A minibinder on the strands and loops of a transporter

The surface this binder covers is a broad run of beta strands and their adjoining loops, on a target identified simply as a transporter. The strands mix aromatic side chains with charged and polar ones, while the loops offer nonpolar patches and exposed backbone.

The target sequence: MKKPNQFYIYAIVLISIFLQTQNSVAQGCVAIKGNATSCMMIHPDSTNVAAWQLATSGRYFRSFRHFSGTEENKQRLIQKTEVINYSSVFNLSLTRTLNNRWSIMIDIPVANNVRSSLYEHGLVNGTYIKKERHSTSSFGIGDIRFAAYRWLLDPTKSTKANMQLGLGLKLPTGDYNYKDYWYNVGPNGTKELRPVDQSIQLGDGGTGITFELNTFYNFIENFGVYGNFYYLINPREQNGTRTYRETLSPNLANEALMSVPDQYMFRAGFNYSFLHIKGLSLTAGTRLEGIPVYDLIGGNGDFRRPGYIWSIEPAVNYDYKKVTVFASVPFAVARNRTQSVTDKENSIIRGTHVQGDAAFADYTLNLGVSTRF

The starting binder, 69 residues long: MSEEKLDKLDFIIFDDDADDEVRKLFGVSKEDLEELFKKDDGKREYLYERNQNFFNNFLSSGGSHLQKF

The two are predicted to dock like this:
Amino acid sequence: MKKPNQFYIYAIVLISIFLQTQNSVAQGCVAIKGNATSCMMIHPDSTNVAAWQLATSGRYFRSFRHFSGTEENKQRLIQKTEVINYSSVFNLSLTRTLNNRWSIMIDIPVANNVRSSLYEHGLVNGTYIKKERHSTSSFGIGDIRFAAYRWLLDPTKSTKANMQLGLGLKLPTGDYNYKDYWYNVGPNGTKELRPVDQSIQLGDGGTGITFELNTFYNFIENFGVYGNFYYLINPREQNGTRTYRETLSPNLANEALMSVPDQYMFRAGFNYSFLHIKGLSLTAGTRLEGIPVYDLIGGNGDFRRPGYIWSIEPAVNYDYKKVTVFASVPFAVARNRTQSVTDKENSIIRGTHVQGDAAFADYTLNLGVSTRF
Amino acid sequence: MSEEKLDKLDFIIFDDDADDEVRKLFGVSKEDLEELFKKDDGKREYLYERNQNFFNNFLSSGGSHLQKF
């Protein structure tokens, strides 16, 4: 199994943070208000001077438990046919506050993925010539995002409750035809360079529109609720990259090429801030994330593994001067691989229920660090 | 984009009464917000920064950290 190149990613992130601290000490603090507190505070009422935030974050998960509908297919583990994905994504984002209401952001993801599979290797024209577990991997820059955000109420005044809308673009900057060796799939059992699975491609090949909604309501000074919604609209149906499906019937022609599916996420929960430990807060919430069966705009019946994960998401946040850190661990309490369009069509043709499976992580680990200047 | 251009954009896109409608949605009046701040203007600034930090870090990371299947 290939080792992820995580050291390179960590080194880039650390160098970026180091450069931020140099700039903040030498440049940002002196330019605005003249003290360290001023560098951490944005004064939207005072001047046209914008403030910046540079943020880094990482997400890690390992998925290996397969679900069809809400039921785990435990035979995958018993027979050792489970697909195992190891996914690490690091985001570098830069946000500029333009005034009390508006901000803009750019987000650059760097991903490192490994996919271990039995069935992807050793299959030639529908017949296994060798059954061995091998891995494919991907590493590089993903799909870059830009977004603009607006607070519905003046956030310097409405600290009890507010709502923010976001509208952005996702660019197809990530390699969506990333290739690695598939073993025992060539003539006489040789290896071949093929596109890696859709789940570990660095990008989806589409230009998408992102919509975000963020909200909070503080019941009292240190306790409130939050809501967070994200939807990625991808109008493009297919990106032209071959899926290498074993055999395609005429009714499965839409599975020959990788699709560009929408993605969504919803979060809601409670946040408690410690009064005696300034800057420390704890969250307890829920998170729903998934890939819909149908896109909001675009094609129908595209190749995909649709489904969703309900999680309980505990988190901790800590603010100190110009630095903010957070950690969260959404823990899955329900996983559902829904029926794809292909599954529904096959169910009609066969007169029986047809539904594929997919692997869903038990939890994800999320960490983030930011600095303001 | 200058602050003046952003203000013009707000006028074109958002109704002048839009803030009142949003406050109705939350069940919060201007008077409720002013009462929150009667005792300490420094508290308002602290709450603003805490809300912004929570949003800019924990909440905004959600969309970037989606699981692929």
């Amino acid at each position: 199994m290939k080792k992820p190149n995580q050291f390179y990613i960590y080194a880039i992130v650390l160098i970026s943070i180091f450069l931020q601290t140099q700039n903040s000490v030498a440049q940002g603090c002196v330019a605005i208000k003249g003290n360290a507190t001023s560098c951490m505070m944005i004064h939207p009422d005072s001047t046209n001077v914008a403030a910046w935030q540079l943020a880094t974050s990482g997400r890690y998960f390992r998925s290996f438990r397969h679900f069809s509908g809400t039921e785990e297919n435990k035979q995958r583990l018993i027979q050792k046919t489970e697909v195992i994905n190891y996914s690490s994504v690091f985001n570098l984002s830069l946000t500029r506050t333009l005034n009390n209401r508006w901000s803009i952001m750019i987000d650059i993801p760097v991903a490192n993925n490994v996919r271990s599979s039995l069935y992807e290797h050793g299959l030639v024209n529908g017949t296994y010539i060798k059954k061995e577990r091998h891995s494919t991997s991907s590493f590089g820059i993903g799909d870059i995002r830009f977004a603009a955000y607006r607070w519905l109420l003046d956030p310097t005044k409405s600290t009890k409750a507010n709502m923010q809308l976001g509208l952005g673009l996702k660019l197809p900057t990530g390699d969506y035809n990333y290739k690695d060796y598939w073993y025992n799939v060539g003539p006489n059992g040789t290896k071949e360079l093929r596109p890696v699975d859709q789940s570990i491609q660095l990008g989806d090949g589409g230009t998408g529109i992102t919509f975000e909604l963020n909200t909070f309501y503080n019941f009292i000074e240190n306790f409130g609720v939050y809501g967070n919604f994200y939807y990625l609209i991808n109008p493009r149906e297919q990106n032209g990259t071959r899926t290498y499906r074993e055999t395609l019937s005429p009714n499965l022609a839409n599975e020959a090429l990788m699709s560009v599916p929408d993605q969504y996420m919803f979060r809601a929960g409670f946040n408690y801030s410690f009064l005696h430990i300034k800057g420390l807060s704890l969250t307890a919430g829920t998170r729903l994330e998934g890939i819909p069966v149908y896109d909001l705009i675009g094609g129908n019946g595209d190749f995909r593994r649709p489904g969703y994960i309900w999680s309980i998401e505990p988190a901790v946040n800590y603010d100190y001067k110009k630095v903010t850190v957070f950690a969260s661990v959404p823990f899955a309490v329900a996983r559902n691989r829904t029926q794809s369009v292909t599954d529904k069509e096959n169910s009609i043709i066969r007169g029986t229920h047809v539904q594929g499976d997919a692997a869903f992580a038990d939890y994800t680990l999320n960490l983030g660090v930011s600095t303001r200047f | 984009m200058s602050e003046e251009k952003l203000d013009k954009l707000d006028f074109i896109i958002f109704d002048d009464d839009a803030d009142d409608e949003v406050r109705k949605l939350f069940g919060v009046s201007k008077e409720d917000l002013e009462e929150l701040f009667k005792k300490d203007d420094g508290k308002r600034e602290y709450l603003y920064e805490r809300n912004q930090n929570f949003f800019n870090n924990f909440l905004s990371s959600g969309g970037s950290h989606l699981q692929k299947f």

The binder's first three helices lie mainly against target Trp102, Arg150 and the stretch from Leu152 to Met163. Its fourth helix and tail extend across the strands. Every structure and binding effect here comes from computation, and none is measured. Each mutant is made from the best design so far, called the template, and compared with it.

Is binding predicted to be tighter or looser after F26L and L66N? Neither, really, and the template stays. In helix 2, the smaller Leu26 keeps target Ala161 and Asn162 but lets go of Met163 and Tyr217. In the tail, Leu66 lies against target Tyr230, Gln263 and Met265, whereas Asn66 hydrogen-bonds to Arg287 and the Tyr264 backbone. The new polar contacts may offset the lost packing.

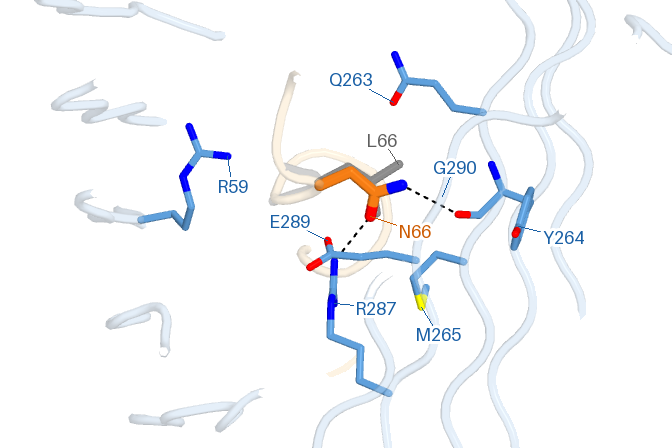
L66N, with the old side chain gray, the new one orange and target residues blue, including Arg59, Tyr264, Met265 and Arg287. The close-ups each come from a single predicted structure, whose polar contacts are dashed; the description keeps to bonds found in a majority of the models.

How would R23E with E49D change the interaction with the target? It is predicted to weaken it greatly, and both swaps are dropped. In the template, Arg23 of helix 2 rests on target Leu153, and Glu49 of helix 4 only grazes target Met40. The mutant cannot be placed reliably on the target, so there are no new contacts to show which swap does the harm.

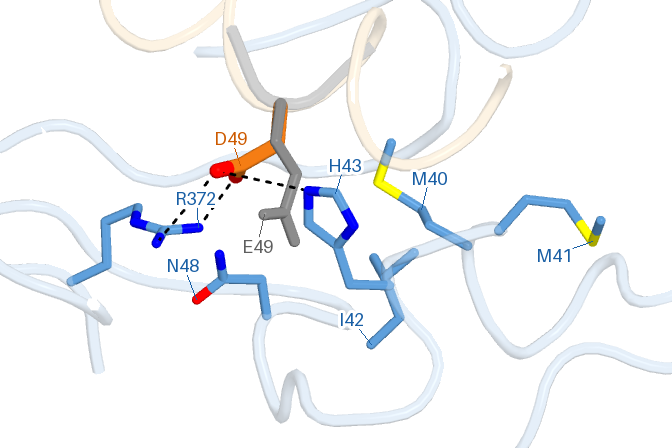
E49D, shown with target Met40, Met41, His43 and Arg372.

Compare the L33D mutant with the template: which is expected to bind more tightly? Neither; they look equivalent, and the swap is not kept. Leu33 in helix 3 touches target Ser158. Aspartate preserves that contact and adds hydrogen bonds to the backbone of target Thr159 and Lys160. A carboxylate suits exposed backbone amides, but the cost of shedding its water may cancel the gain.

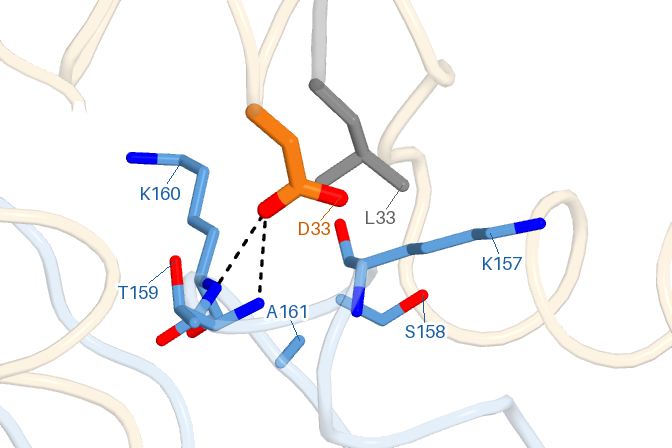
L33D beside target Ser158, Thr159 and Lys160.

Tighter or looser binding after D19Y and G63L? Far looser in the prediction, so the template stands. Asp19 in helix 2 forms a salt bridge with target Arg101, which tyrosine cannot replace. Gly63 in helix 4 sits just within reach of target Tyr230 and Met265, where leucine may not fit. Either could matter, but the mutant gives no trustworthy structure to check.

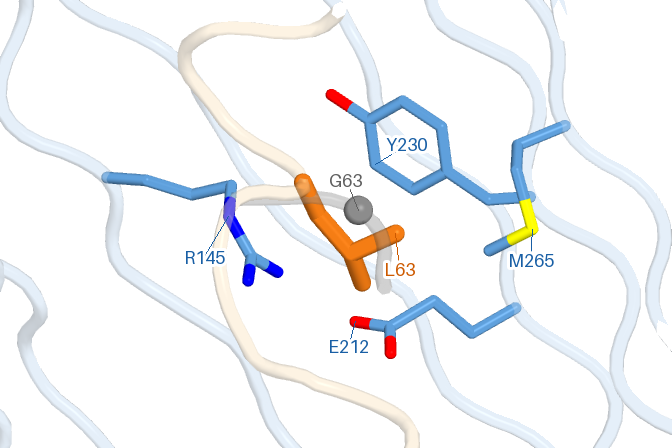
G63L among target Arg145, Glu212, Tyr230 and Met265.

What would F14E and Q67S do to the interaction? They would weaken it, as modelled, and neither is kept. Binder loop residue 14 trades packing on target Arg150 for a salt bridge with Arg101, and binder Asp10 loses its salt bridge to Arg150. In the tail, Gln67 packs against target Phe61 and Ala361 and hydrogen-bonds to Glu289 and Ala361, while the short serine hardly reaches the target. Losses at either site could be responsible.

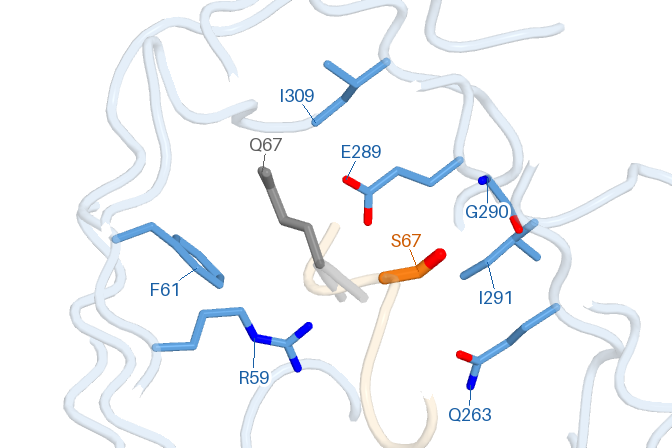
Q67S with target Phe61, Gln263, Glu289 and Ile291.

Set the F55M mutant beside the template: which binds more tightly? The mutant is predicted to, and it becomes the template. Phe55 in helix 4 contacts target Trp151 and Asn214. Methionine holds both and also reaches Thr215 and Phe216. Its flexible, unbranched chain probably follows this strand surface better than a rigid ring, even though some packing elsewhere is lost.

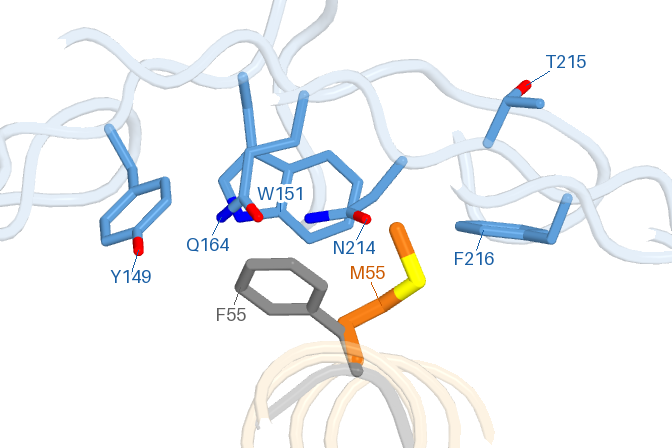
F55M against target Trp151, Asn214, Thr215 and Phe216.

Does binding tighten or loosen with L33T and L66W? It is computed to loosen sharply, and both are discarded. In this template, binder Leu33 touches target Lys160, and Leu66 fits against target Tyr230, Gln263 and Met265. Since the earlier mutant carrying Asn66 is tolerated, crowding by the bulky tryptophan is a reasonable suspicion. With no dependable placement of this mutant, however, Thr33 cannot be cleared.

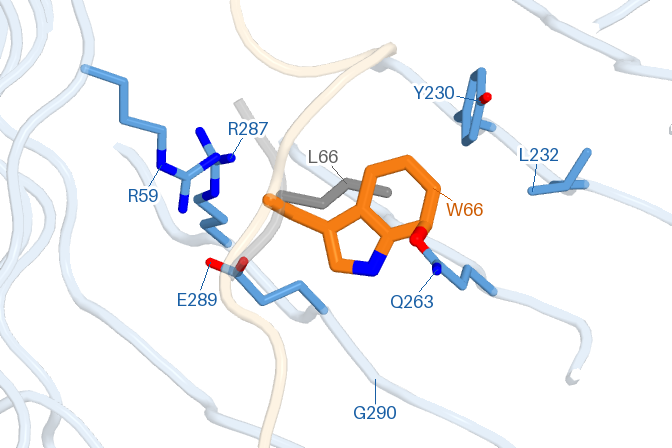
L66W among target Arg59, Tyr230, Gln263 and Arg287.

How would R23F and Y46W affect the interaction? They are predicted to weaken it severely, leaving the template unchanged. Phe23 keeps arginine's contact with target Leu153 and adds Leu152, while position 46 in helix 4 shifts from target Lys278 to Glu221. These modest changes do not explain so large a drop. Both mutants lacking Arg23 fare badly, which hints that it matters, but each carries another swap.

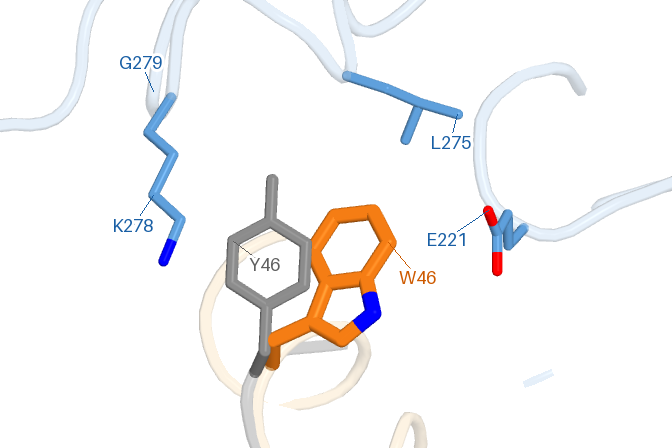
Y46W near target Glu221, Leu275 and Lys278.

Which should hold the target more tightly, the E3L mutant or the template? Neither; the predictions are about level, and Glu3 stays. Near the start of helix 1, glutamate only brushes target Leu98 and Asn99. Leucine settles against Leu98, a sensible nonpolar pairing that is perhaps too peripheral to count.

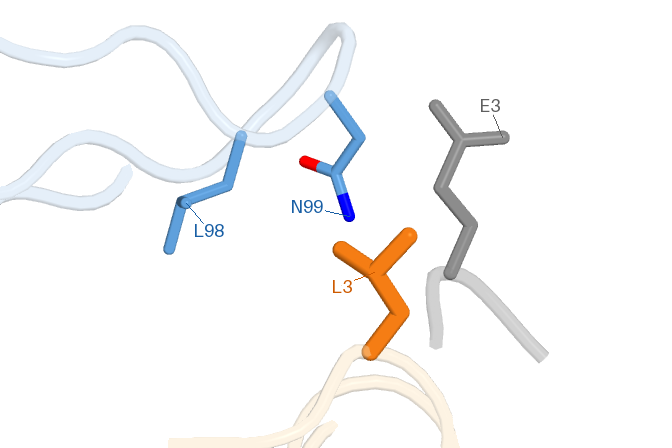
E3L near target Leu98 and Asn99, with the old binder laid onto the new pose.

Tighter or looser after F26L together with L33D? Tighter, by prediction, and both join Met55 in the template. Leu26 stays on target Ala161 and Asn162, giving up the ring's contacts with Leu153 and Tyr217. Asp33 replaces packing on target Lys160 with hydrogen bonds to the backbone from Ser158 to Lys160 and to the Thr159 side chain. Anchoring this loop plausibly helps, yet L33D alone makes no clear difference in the starting design. The gain may depend on the pairing or on Met55.

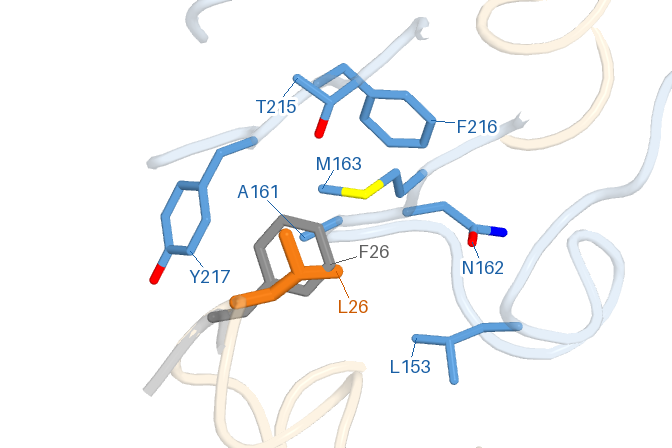
F26L with target Leu153, Ala161, Asn162 and Tyr217.

How would D17E and F37V change the interaction? They are expected to strengthen it, and both are carried forward. Position 17 in helix 2 makes no lasting target contact with either side chain. In helix 3, Phe37 leans on target Thr159, which valine scarcely reaches. Binder Arg23 gains a hydrogen bond to target Ser158, while binder Val28 leaves target Tyr217. Removing the ring may let the binder settle against the loop, but the contacts give no firm explanation.

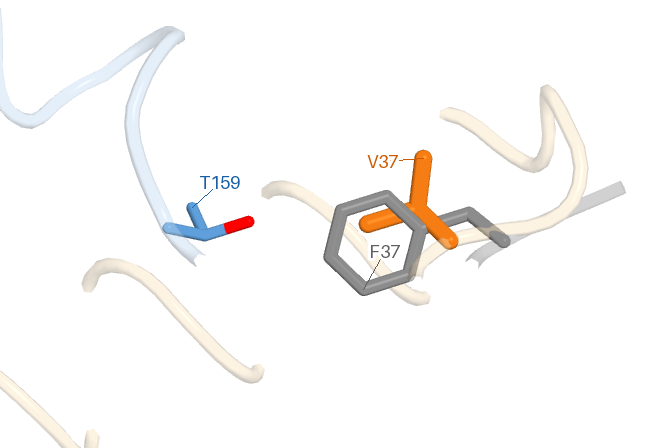
F37V beside target Thr159.

Compare the mutant carrying Y48S and S64G with the template: which binds more tightly? Their computed binding is much the same, so neither swap is adopted. In helix 4, Tyr48 covers target Pro155 and Thr156, whereas serine hydrogen-bonds to the Pro155 backbone. Gly64 forfeits serine's hydrogen bonds to target Asp107 and Arg145. New packing by binder Leu47, Gln52 and Leu59 may compensate.

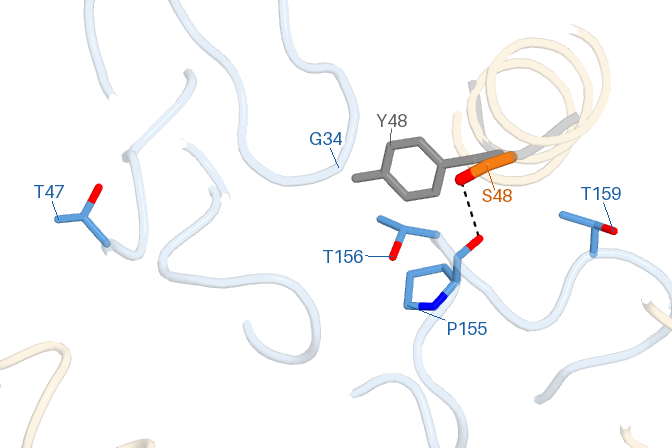
Y48S near target Pro155, Thr156 and Thr159.

Is predicted binding tighter or looser after F11Y? Neither, really, and Phe11 remains. This helix 1 position has no stable contact with the target before or after, so the added hydroxyl presumably finds no partner there.

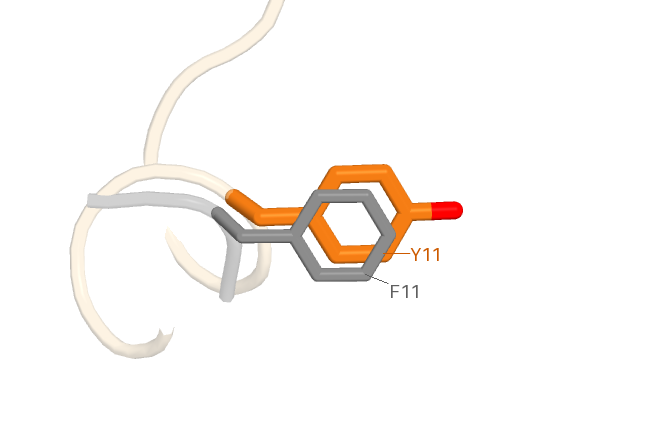
F11Y, with no target residue close enough to be drawn.

The best design carries D17E, F26L, L33D, F37V and F55M. It is predicted to bind far better than the start, with a confidently modelled interface.

Its sequence: MSEEKLDKLDFIIFDDEADDEVRKLLGVSKEDDEELVKKDDGKREYLYERNQNFMNNFLSSGGSHLQKF

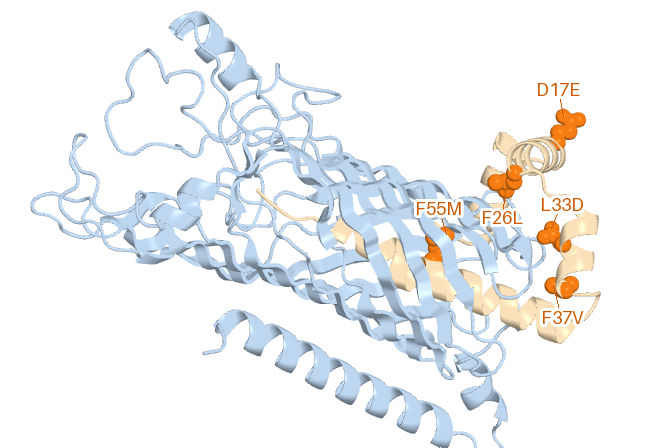
The final complex, with the target pale blue, the binder pale orange and side chains that differ from the start as orange spheres.

The predictions favor a binder whose fourth helix and tail carry much of the interface. Nonpolar Phe54, Phe58 and Leu59 gather around target Tyr226, Leu66 meets target Tyr230, and Phe69 meets target Ile291 and Phe360. Between them, binder Arg50, Asn51, Asn53, His65 and Gln67 supply hydrogen bonds. Most of these positions are never varied, so their roles rest on modelled contacts. The one improvement traced to a single swap is flexible methionine over phenylalanine at binder position 55, beside target Trp151.

Along the target stretch from Ser158 to Asn162, the favored combination is leucine at binder position 26, a backbone-binding aspartate at 33 and a small valine at 37, though each gain comes from paired swaps. The predictions also favor keeping binder Phe14, Asp19, Arg23, Tyr46, Glu49 and Gln67, and avoiding extra bulk at 63 and 66. Those cautions likewise come from double mutants, so they mark risks without proving any single swap harmful.